Designing a minibinder against a DUF2716 protein

The target is a DUF2716 domain-containing protein from Oscillospiraceae.

Target sequence: MQIILDEKEYLEIWDKVYAEYRFQREADEWLQLPLPHKKYRLRQLWTDEQEQLVNSIFSRLCPQTMYALDWQHDCFLFSPAENIPQNYWFHDTERNCNVYFPCYYPNGDFHFFLSSDRQLGLFGHPWREEIYVMGNALIAEFDHMQDQLDLAECP

Starting binder, the first baseline: MPDYHELRIAGVETPEDIEALAAKLRAMTEEEREAYVAANALSKDGEPPPPSNPEWVAAYLRKHLGR

Co-folded model of the target and the binder:
């Protein structure tokens, strides 16, 4: 994985999230997505096995580079094939800061996982414990795995 | 001016403090955890507090306290 260190690149990505996905933290519909999408509630924090299951879905559907965007923290380019451990963090001595790679579950903050072609997305709200799944192929996988991922349908 | 949620717990400044807090939360009932987290959360008016799951709280604190 690669930390997005270029400030212009970092700001441009977040400008797209705010402008194209209409990210509004406090709105009932906190995203307005331009592609097919479905909203689920999360019944509980995902286990390591459930995180690996989500990663295996992305490995099949998006074997190339993805964005891992953690709101107000370091953001990354990564590939699902790297199999980055859950709760992976380390101290960056050059920047004198801790670096935390976000898991797919929105623990602690908003997480935006997005394929590089922007056709597939998994976007999570940390306080409401809910996700948007964007892209028909990804929706089909999440519907198929609804019990294994302990998902609830939104009303 | 940003409206945002903040969970701030006094006396939690180190990784050891985070682990001790997680252990304390695991020993509580669900109702006790909800009350504890709600008492330490700053939320926008009318919004619920964050999840009280001990692992969620620990993840939040690692991101926001471990500079």
């Amino acid at each position: 994985m690669q930390i997005i260190l270029d400030e212009k690149e970092y700001l441009e990505i977040w400008d797209k999230v705010y402008a194209e996905y209409r990210f509004q933290r406090e709105a009932d519909e906190w995203l307005q997505l331009p592609l097919p999408h479905k909203k689920y509630r999360l019944r509980q924090l995902w286990t390591d096995e459930q995180e690996q299951l989500v990663n295996s879905i992305f490995s099949r559907l998006c074997p190339q580079t993805m964005y891992a965007l953690d709101w107000q923290h370091d953001c990354f380019l990564f590939s699902p094939a790297e199999n980055i451990p859950q709760n992976y963090w380390f101290h960056d001595t050059e920047r004198n800061c801790n670096v935390y790679f976000p898991c797919y579950y929105p623990n602690g903050d908003f997480h935006f996982f997005l394929s590089s072609d922007r056709q597939l997305g998994l976007f999570g709200h940390p306080w409401r414990e809910e996700i948007y799944v964007m892209g028909n192929a990804l929706i089909a996988e999440f519907d198929h795995m609804q019990d294994q991922l302990d998902l609830a349908e939104c009303p | 001016m940003p409206d945002y949620h903040e969970l701030r717990i006094a006396g939690v400044e180190t990784p050891e403090d985070i682990e001790a807090l997680a252990a304390k939360l695991r020993a509580m009932t669900e109702e006790e955890r909800e009350a504890y987290v709600a008492a330490n959360a700053l939320s926008k008016d009318g919004e619920p507090p964050p999840p009280s799951n001990p692992e969620w709280v620990a993840a939040y604190l690692r991101k926001h306290l471990g500079r």

All structures and binding effects described here come from computation, not experiment.

Trial 1. What does E47Y do to the binder? Its loop residue Glu47 forms a salt bridge with target Arg128.

Result: Predicted affinity is far lower, and the baseline stays. The variant cannot be placed reliably on the target. Tyrosine is bulky and neutral, so losing the charge pair is a plausible cause.

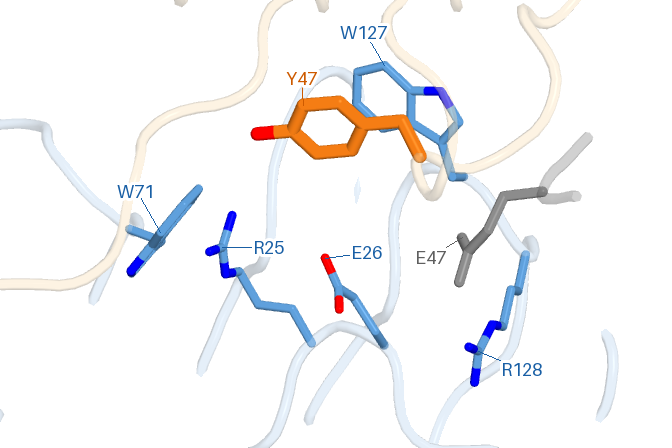
E47Y overlaid on the baseline pose near target Trp127 and Arg128, with the old side chain gray, the new one orange and target residues blue. Each close-up shows one of several predicted models, with close polar atoms joined by dashes; the text follows the consensus of the predictions, so the two can differ.

Trial 2. What happens with A59N and H64R together? In the binder's third helix, Ala59 rests against target Asn107, while His64 only grazes target Gly108 and Asp109.

Result: The pair is predicted to strengthen binding, and both mutations enter the baseline. Asn59 keeps the contact with target Asn107, and Arg64 forms a salt bridge with target Asp109. Binder His5 gains a hydrogen bond to target Trp127, and binder Lys63 trades one with target Asn107 for one with His73. The new charge pair probably helps, but this trial cannot divide the credit.

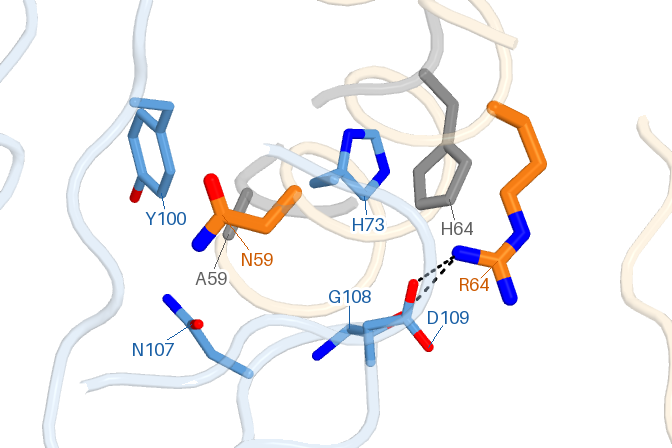
A59N and H64R with target His73, Tyr100, Asn107, Gly108 and Asp109.

Trial 3. How does P48I fare? Binder Pro48 lies in a loop, where its backbone hydrogen-bonds to target Trp127.

Result: The variant is far inferior by the score, has no dependable pose and is dropped. Proline restricts the backbone, so it may hold this loop in a shape that isoleucine does not maintain.

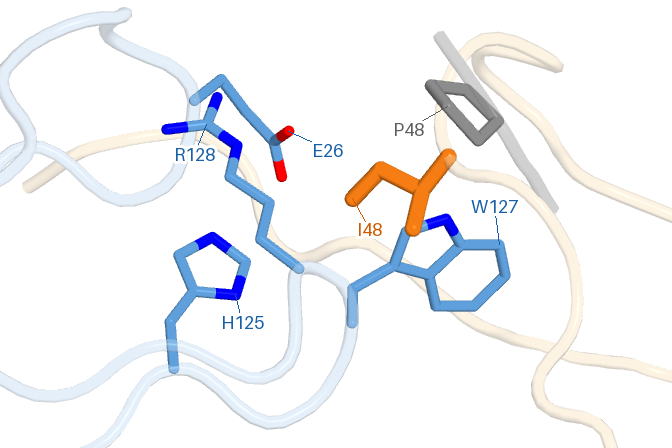
P48I overlaid on the baseline pose near target Trp127 and Arg128.

Trial 4. What follows from E6Q with L7R? In a loop near the binder's N-terminus, Glu6 brushes target Trp127 and Leu7 lies against it.

Result: This is expected to be a much weaker binder, and neither mutation is kept. No clear binding arrangement emerges. Replacing a hydrophobic neighbor of the tryptophan with a charged one may be costly, although the two mutations are not tested separately.

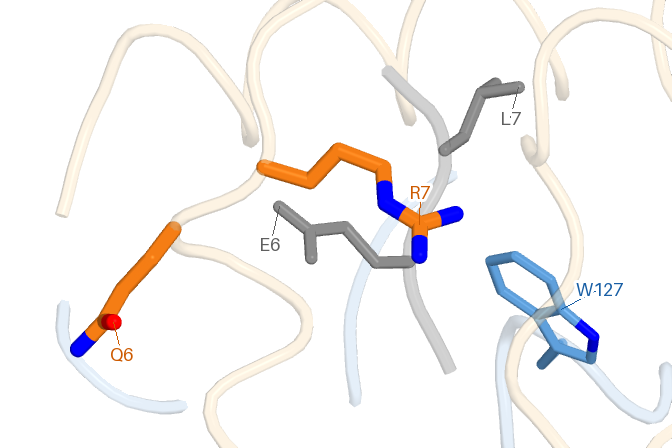
E6Q and L7R overlaid on the baseline pose beside target Trp127.

Trial 5. What is the effect of K44H? In the current baseline, binder loop residue Lys44 sits against target Glu26.

Result: Predicted affinity is lower, so Lys44 stays. His44 touches target Glu26 and hydrogen-bonds to it, but binder Leu7 and Ala41 lose contact with target Trp127. A long, positive lysine may suit this acidic neighbor better than a shorter, mostly neutral histidine.

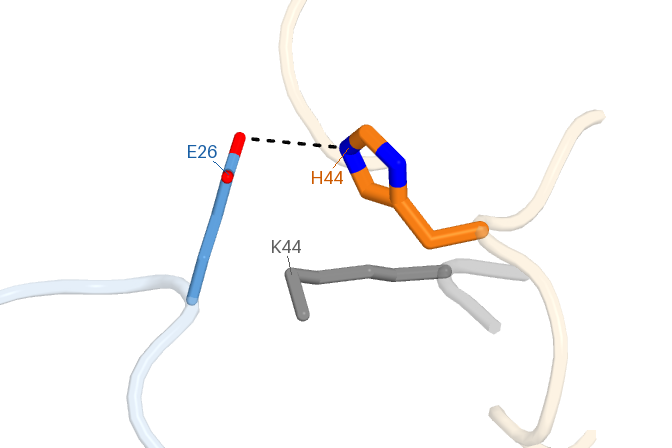
K44H beside target Glu26.

Trial 6. How do E47S and N59D fare together? Binder Glu47 pairs with target Arg128 but also lies near the like-charged target Asp28. Binder Asn59 touches target Asn107.

Result: The pair is predicted to weaken binding greatly and is set aside. The complex cannot be modelled with confidence. Serine would relieve any repulsion but forfeit the salt bridge, while aspartate brings negative charge toward a target loop containing Asp109. Either could contribute.

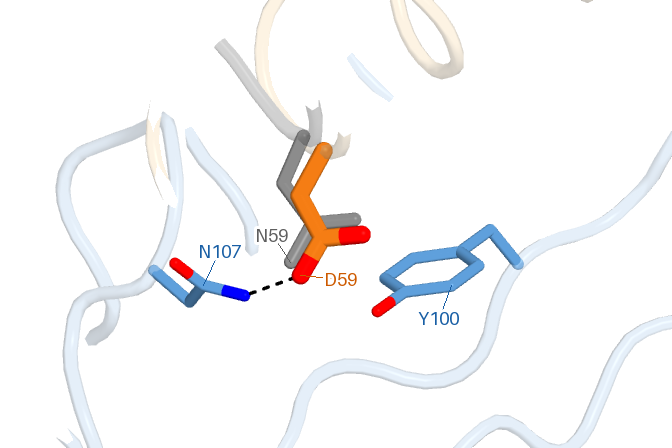
N59D with target Tyr100 and Asn107.

Trial 7. What does W56M change? Trp56, in the binder's third helix, lies against target Asn107, Gly108, Pro126 and Trp127, and hydrogen-bonds to the backbone of Pro126.

Result: The variant is inferior by the score, and Trp56 stays. The binder shifts, with Met56 touching target Tyr105, Asn107 and Pro126, while binder His5, Leu7 and Ala41 lose interactions with target Trp127. Methionine is hydrophobic but lacks the broad ring and NH donor that probably help seat the helix.

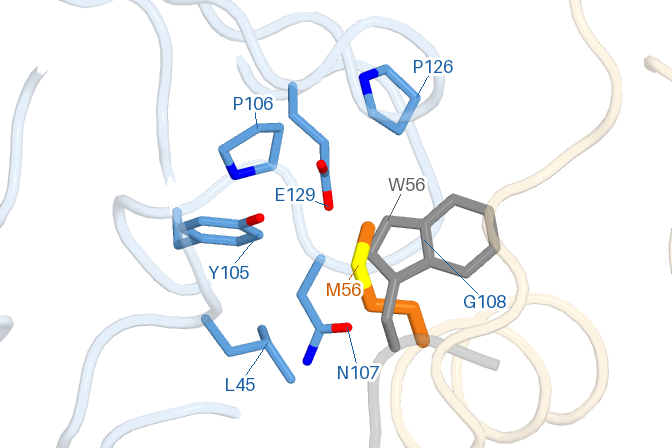
W56M among target Tyr105, Asn107, Gly108 and Pro126.

Trial 8. What about W56R? Binder Trp56 again starts out spanning the target loops around Asn107 and Pro126, hydrogen-bonded to the latter's backbone.

Result: Predicted affinity is far lower, and the baseline is unchanged. There is no trustworthy pose to inspect. Arginine can donate hydrogen bonds, but burying its charge here may cost more than accommodating a neutral methionine.

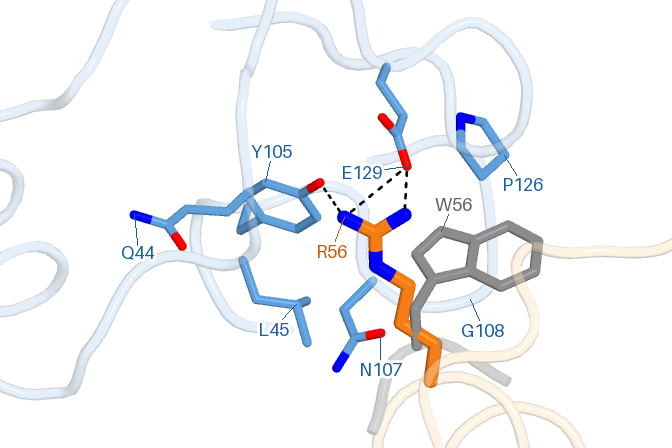
W56R among target Leu45, Asn107, Pro126 and Glu129.

Trial 9. How does P50Y affect the design? Binder loop residue Pro50 rests on target Trp127.

Result: The variant is expected to be a stronger binder and becomes the baseline. Tyr50 also rests on target Trp127, which gains a hydrogen bond from binder Glu47 and contact with binder Pro48, while losing binder Leu7 and Ala41. Binder Lys44 regains the salt bridge to target Glu26 seen in the starting design. The aromatic ring may cover the tryptophan better and settle the surrounding loop.

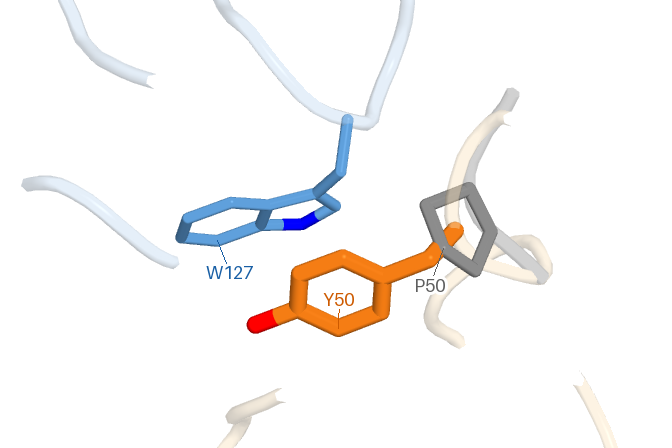
P50Y beside target Trp127.

Trial 10. What comes of combining E47G and P51Y? Binder Glu47 now touches and hydrogen-bonds to target Trp127 while pairing with Arg128. In the same binder loop, Pro51 contacts target Trp127 and Glu129.

Result: By the score the combination is far inferior, and it is discarded. Its position on the target is uncertain. Glycine removes the acidic side chain, and both mutations could loosen the loop, so neither can be singled out.

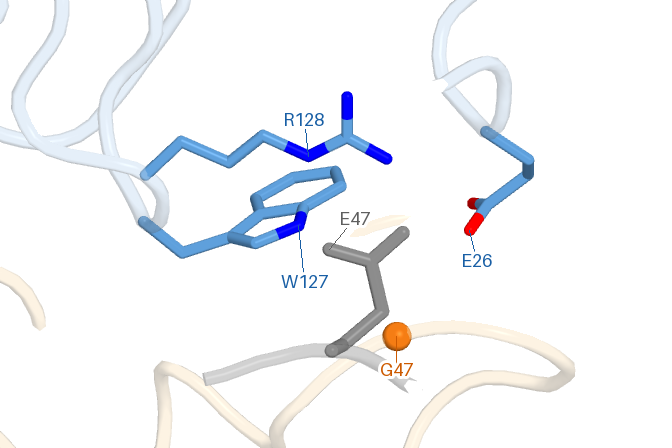
E47G with target Glu26, Trp127 and Arg128.

Trial 11. What does Y50F do? Binder Tyr50 lies on target Trp127, and the mutation removes only its hydroxyl group.

Result: Predicted affinity is higher, and Phe50 joins the baseline. The ring still meets target Trp127, and the backbone of binder Lys63 regains a hydrogen bond to target His73. The hydroxyl appears dispensable, though the local contacts do not explain why removing it helps.

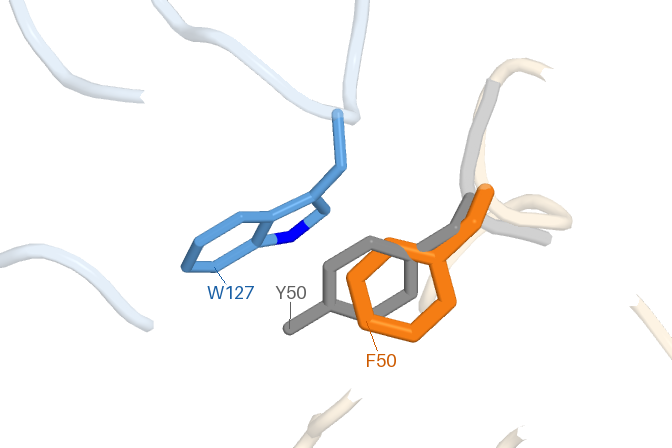
Y50F beside target Trp127.

Trial 12. What happens when N59A restores the starting residue? In this baseline, binder Asn59 hydrogen-bonds to target Trp89, Tyr100 and the backbone of Asn107, and nestles against the latter two residues.

Result: The mutation is predicted to weaken binding, so Asn59 remains. Ala59 only touches target Asn107, and binder Lys63 loses contact with target Trp89. This single change supports a contribution from asparagine itself, probably through its amide, which can both donate and accept hydrogen bonds.

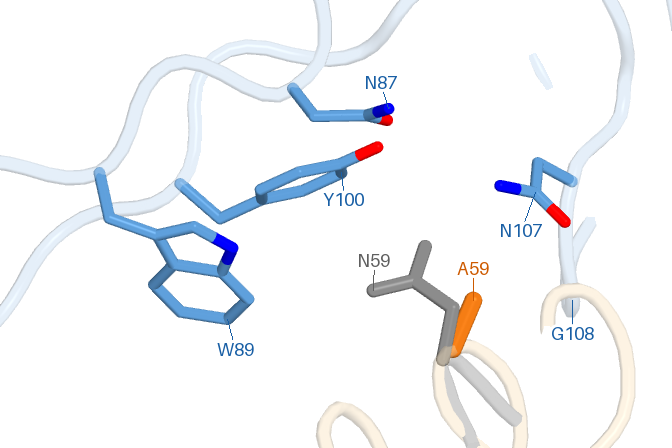
N59A with target Trp89, Tyr100 and Asn107.

Trial 13. How does the design respond to H5W and R64Y? Binder His5, in a loop, touches target Trp127. Binder Arg64 pairs with target Asp109 and hydrogen-bonds to the backbone of Gly108.

Result: A much weaker binder is expected, and the baseline stands. In a shifted pose, Trp5 meets target Arg25, Trp71 and Gln72, while Tyr64 hydrogen-bonds to target His73 and Asp109 and touches Trp89. The salt bridges from binder positions 44 and 64 disappear. The new contacts apparently fail to compensate, though each mutation's share is unknown.

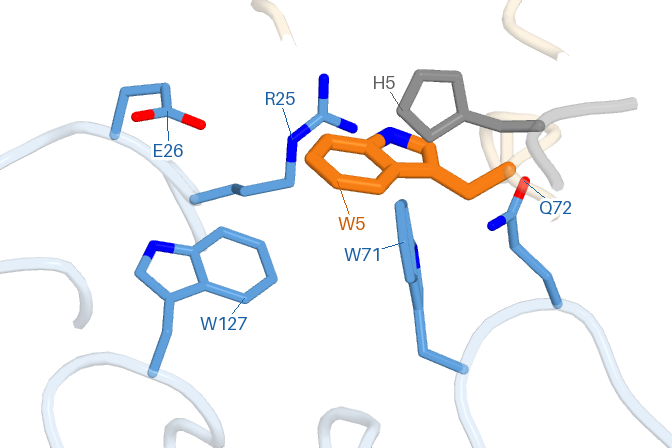
H5W with the earlier binder overlaid on the new pose, near target Arg25, Trp71, Gln72 and Trp127.

Trial 14. What is the effect of K63I? Lys63, in the binder's third helix, forms a salt bridge with target Asp70, hydrogen-bonds to target His111 and His73 (the latter through its own backbone), and touches target Trp89, Tyr100 and Asp109.

Result: Predicted affinity is lower, and Lys63 is retained. Ile63 contacts target His73, Trp89, Tyr100 and Gly108, but the salt bridge and hydrogen bonds are gone. Isoleucine seems to stand in for lysine's hydrocarbon stem but not its charged tip.

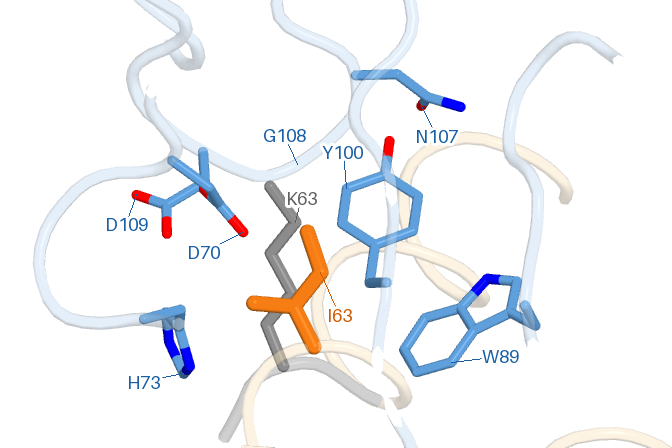
K63I among target Asp70, His73, Trp89 and Tyr100.

Trial 15. How does F50V fare? The ring of binder Phe50 sits against target Trp127.

Result: The mutation is predicted to weaken binding sharply and is not kept. Val50 makes no lasting contact with the target. Binder Pro48 also leaves target Trp127, and binder Asn59 loses its hydrogen bonds to target Trp89 and Tyr100. Size alone is an unlikely explanation, since the small proline made contact here. Valine may lack both an aromatic ring's reach and proline's backbone constraint.

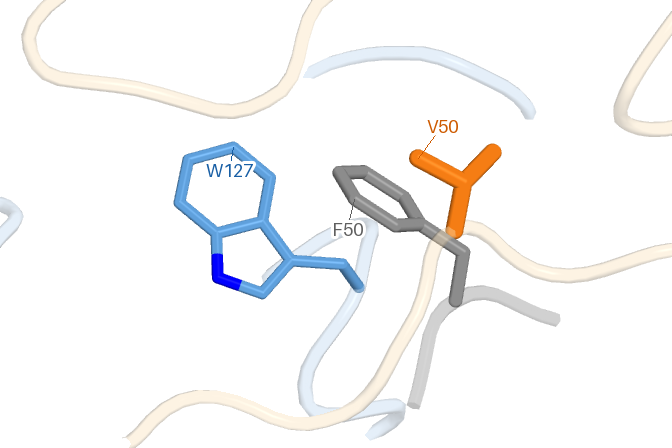
F50V beside target Trp127.

Trial 16. What do K44P and E47P do together? Binder Lys44 and Glu47 form salt bridges with target Glu26 and Arg128, respectively, and Glu47 also hydrogen-bonds to target Trp127.

Result: The variant is far inferior by the score, leaving the baseline in place. Neither proline stays in touch with the target, and binder Pro48 loses contact with target Trp127 and Arg128. Lost charge pairs and a reshaped loop are both plausible causes.

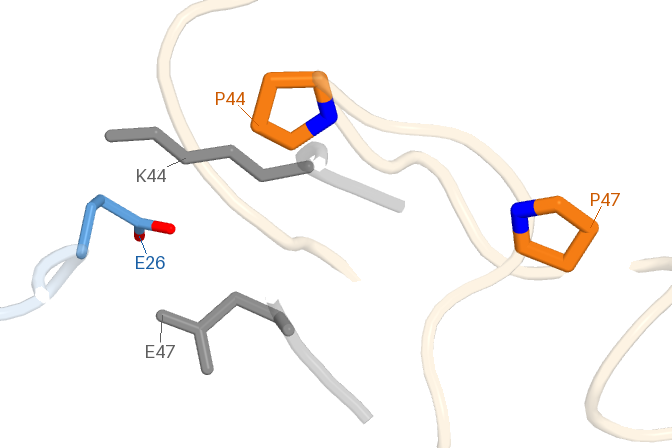
K44P and E47P near target Glu26, with the earlier binder overlaid on the new pose.

Trial 17. What does Y60Q change? Tyr60, in the binder's third helix, lies against target Gly108.

Result: Predicted affinity is much lower, so Tyr60 stays. No reliable complex emerges. Glycine leaves the target backbone open to a flat ring, and flexible, polar glutamine may cover it poorly.

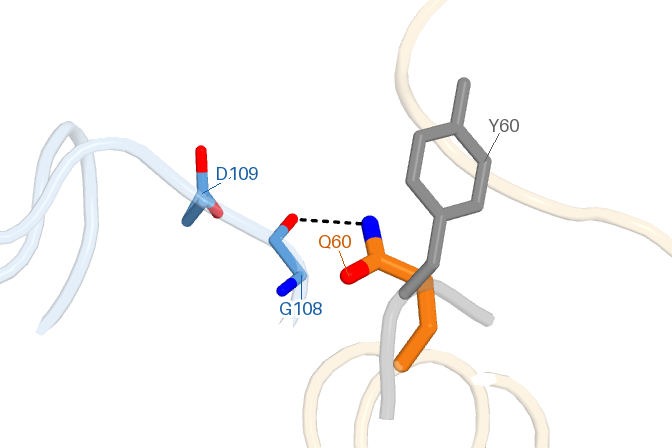
Y60Q with target Gly108 and Asp109.

The best design overall is the baseline from trial 11. It differs from the start by P50F, A59N and H64R, is far superior to it by the score, and has a confidently predicted interface.

Final sequence: MPDYHELRIAGVETPEDIEALAAKLRAMTEEEREAYVAANALSKDGEPPFPSNPEWVANYLRKRLGR

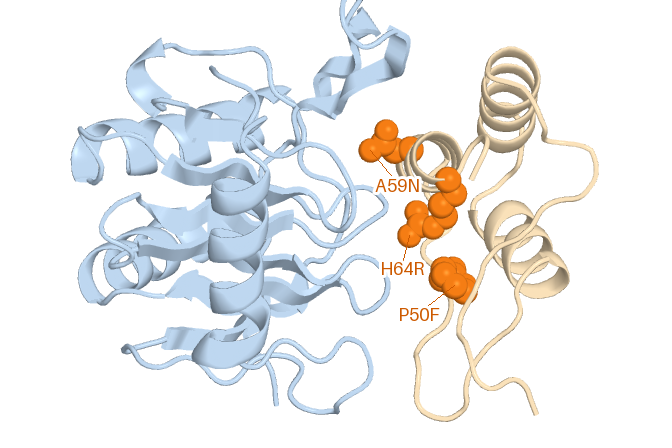
The final complex, with the target pale blue, the binder pale orange and the side chains from P50F, A59N and H64R as orange spheres.

Against this target, the predictions favor a binder loop that gathers around target Trp127. Phenylalanine is the best residue tried at binder position 50, with Pro48 and Pro51 alongside it. Complementary charges flank this contact: binder Lys44 for target Glu26, and binder Glu47 for target Arg128. Every variant lacking Glu47 is far inferior by the score, although only one changes it alone.

In the binder's third helix, the predictions favor the aromatic Trp56 and Tyr60 over the target loops at Pro126 and Gly108, and the neutral amide of Asn59 beside target Trp89, Tyr100 and Asn107. They also favor long, positive side chains: Lys63 for target Asp70 and, less certainly because it is never changed alone, Arg64 for target Asp109. They argue against giving up these charge pairs, replacing the aromatic rings with smaller or charged side chains, and disturbing the loop's prolines.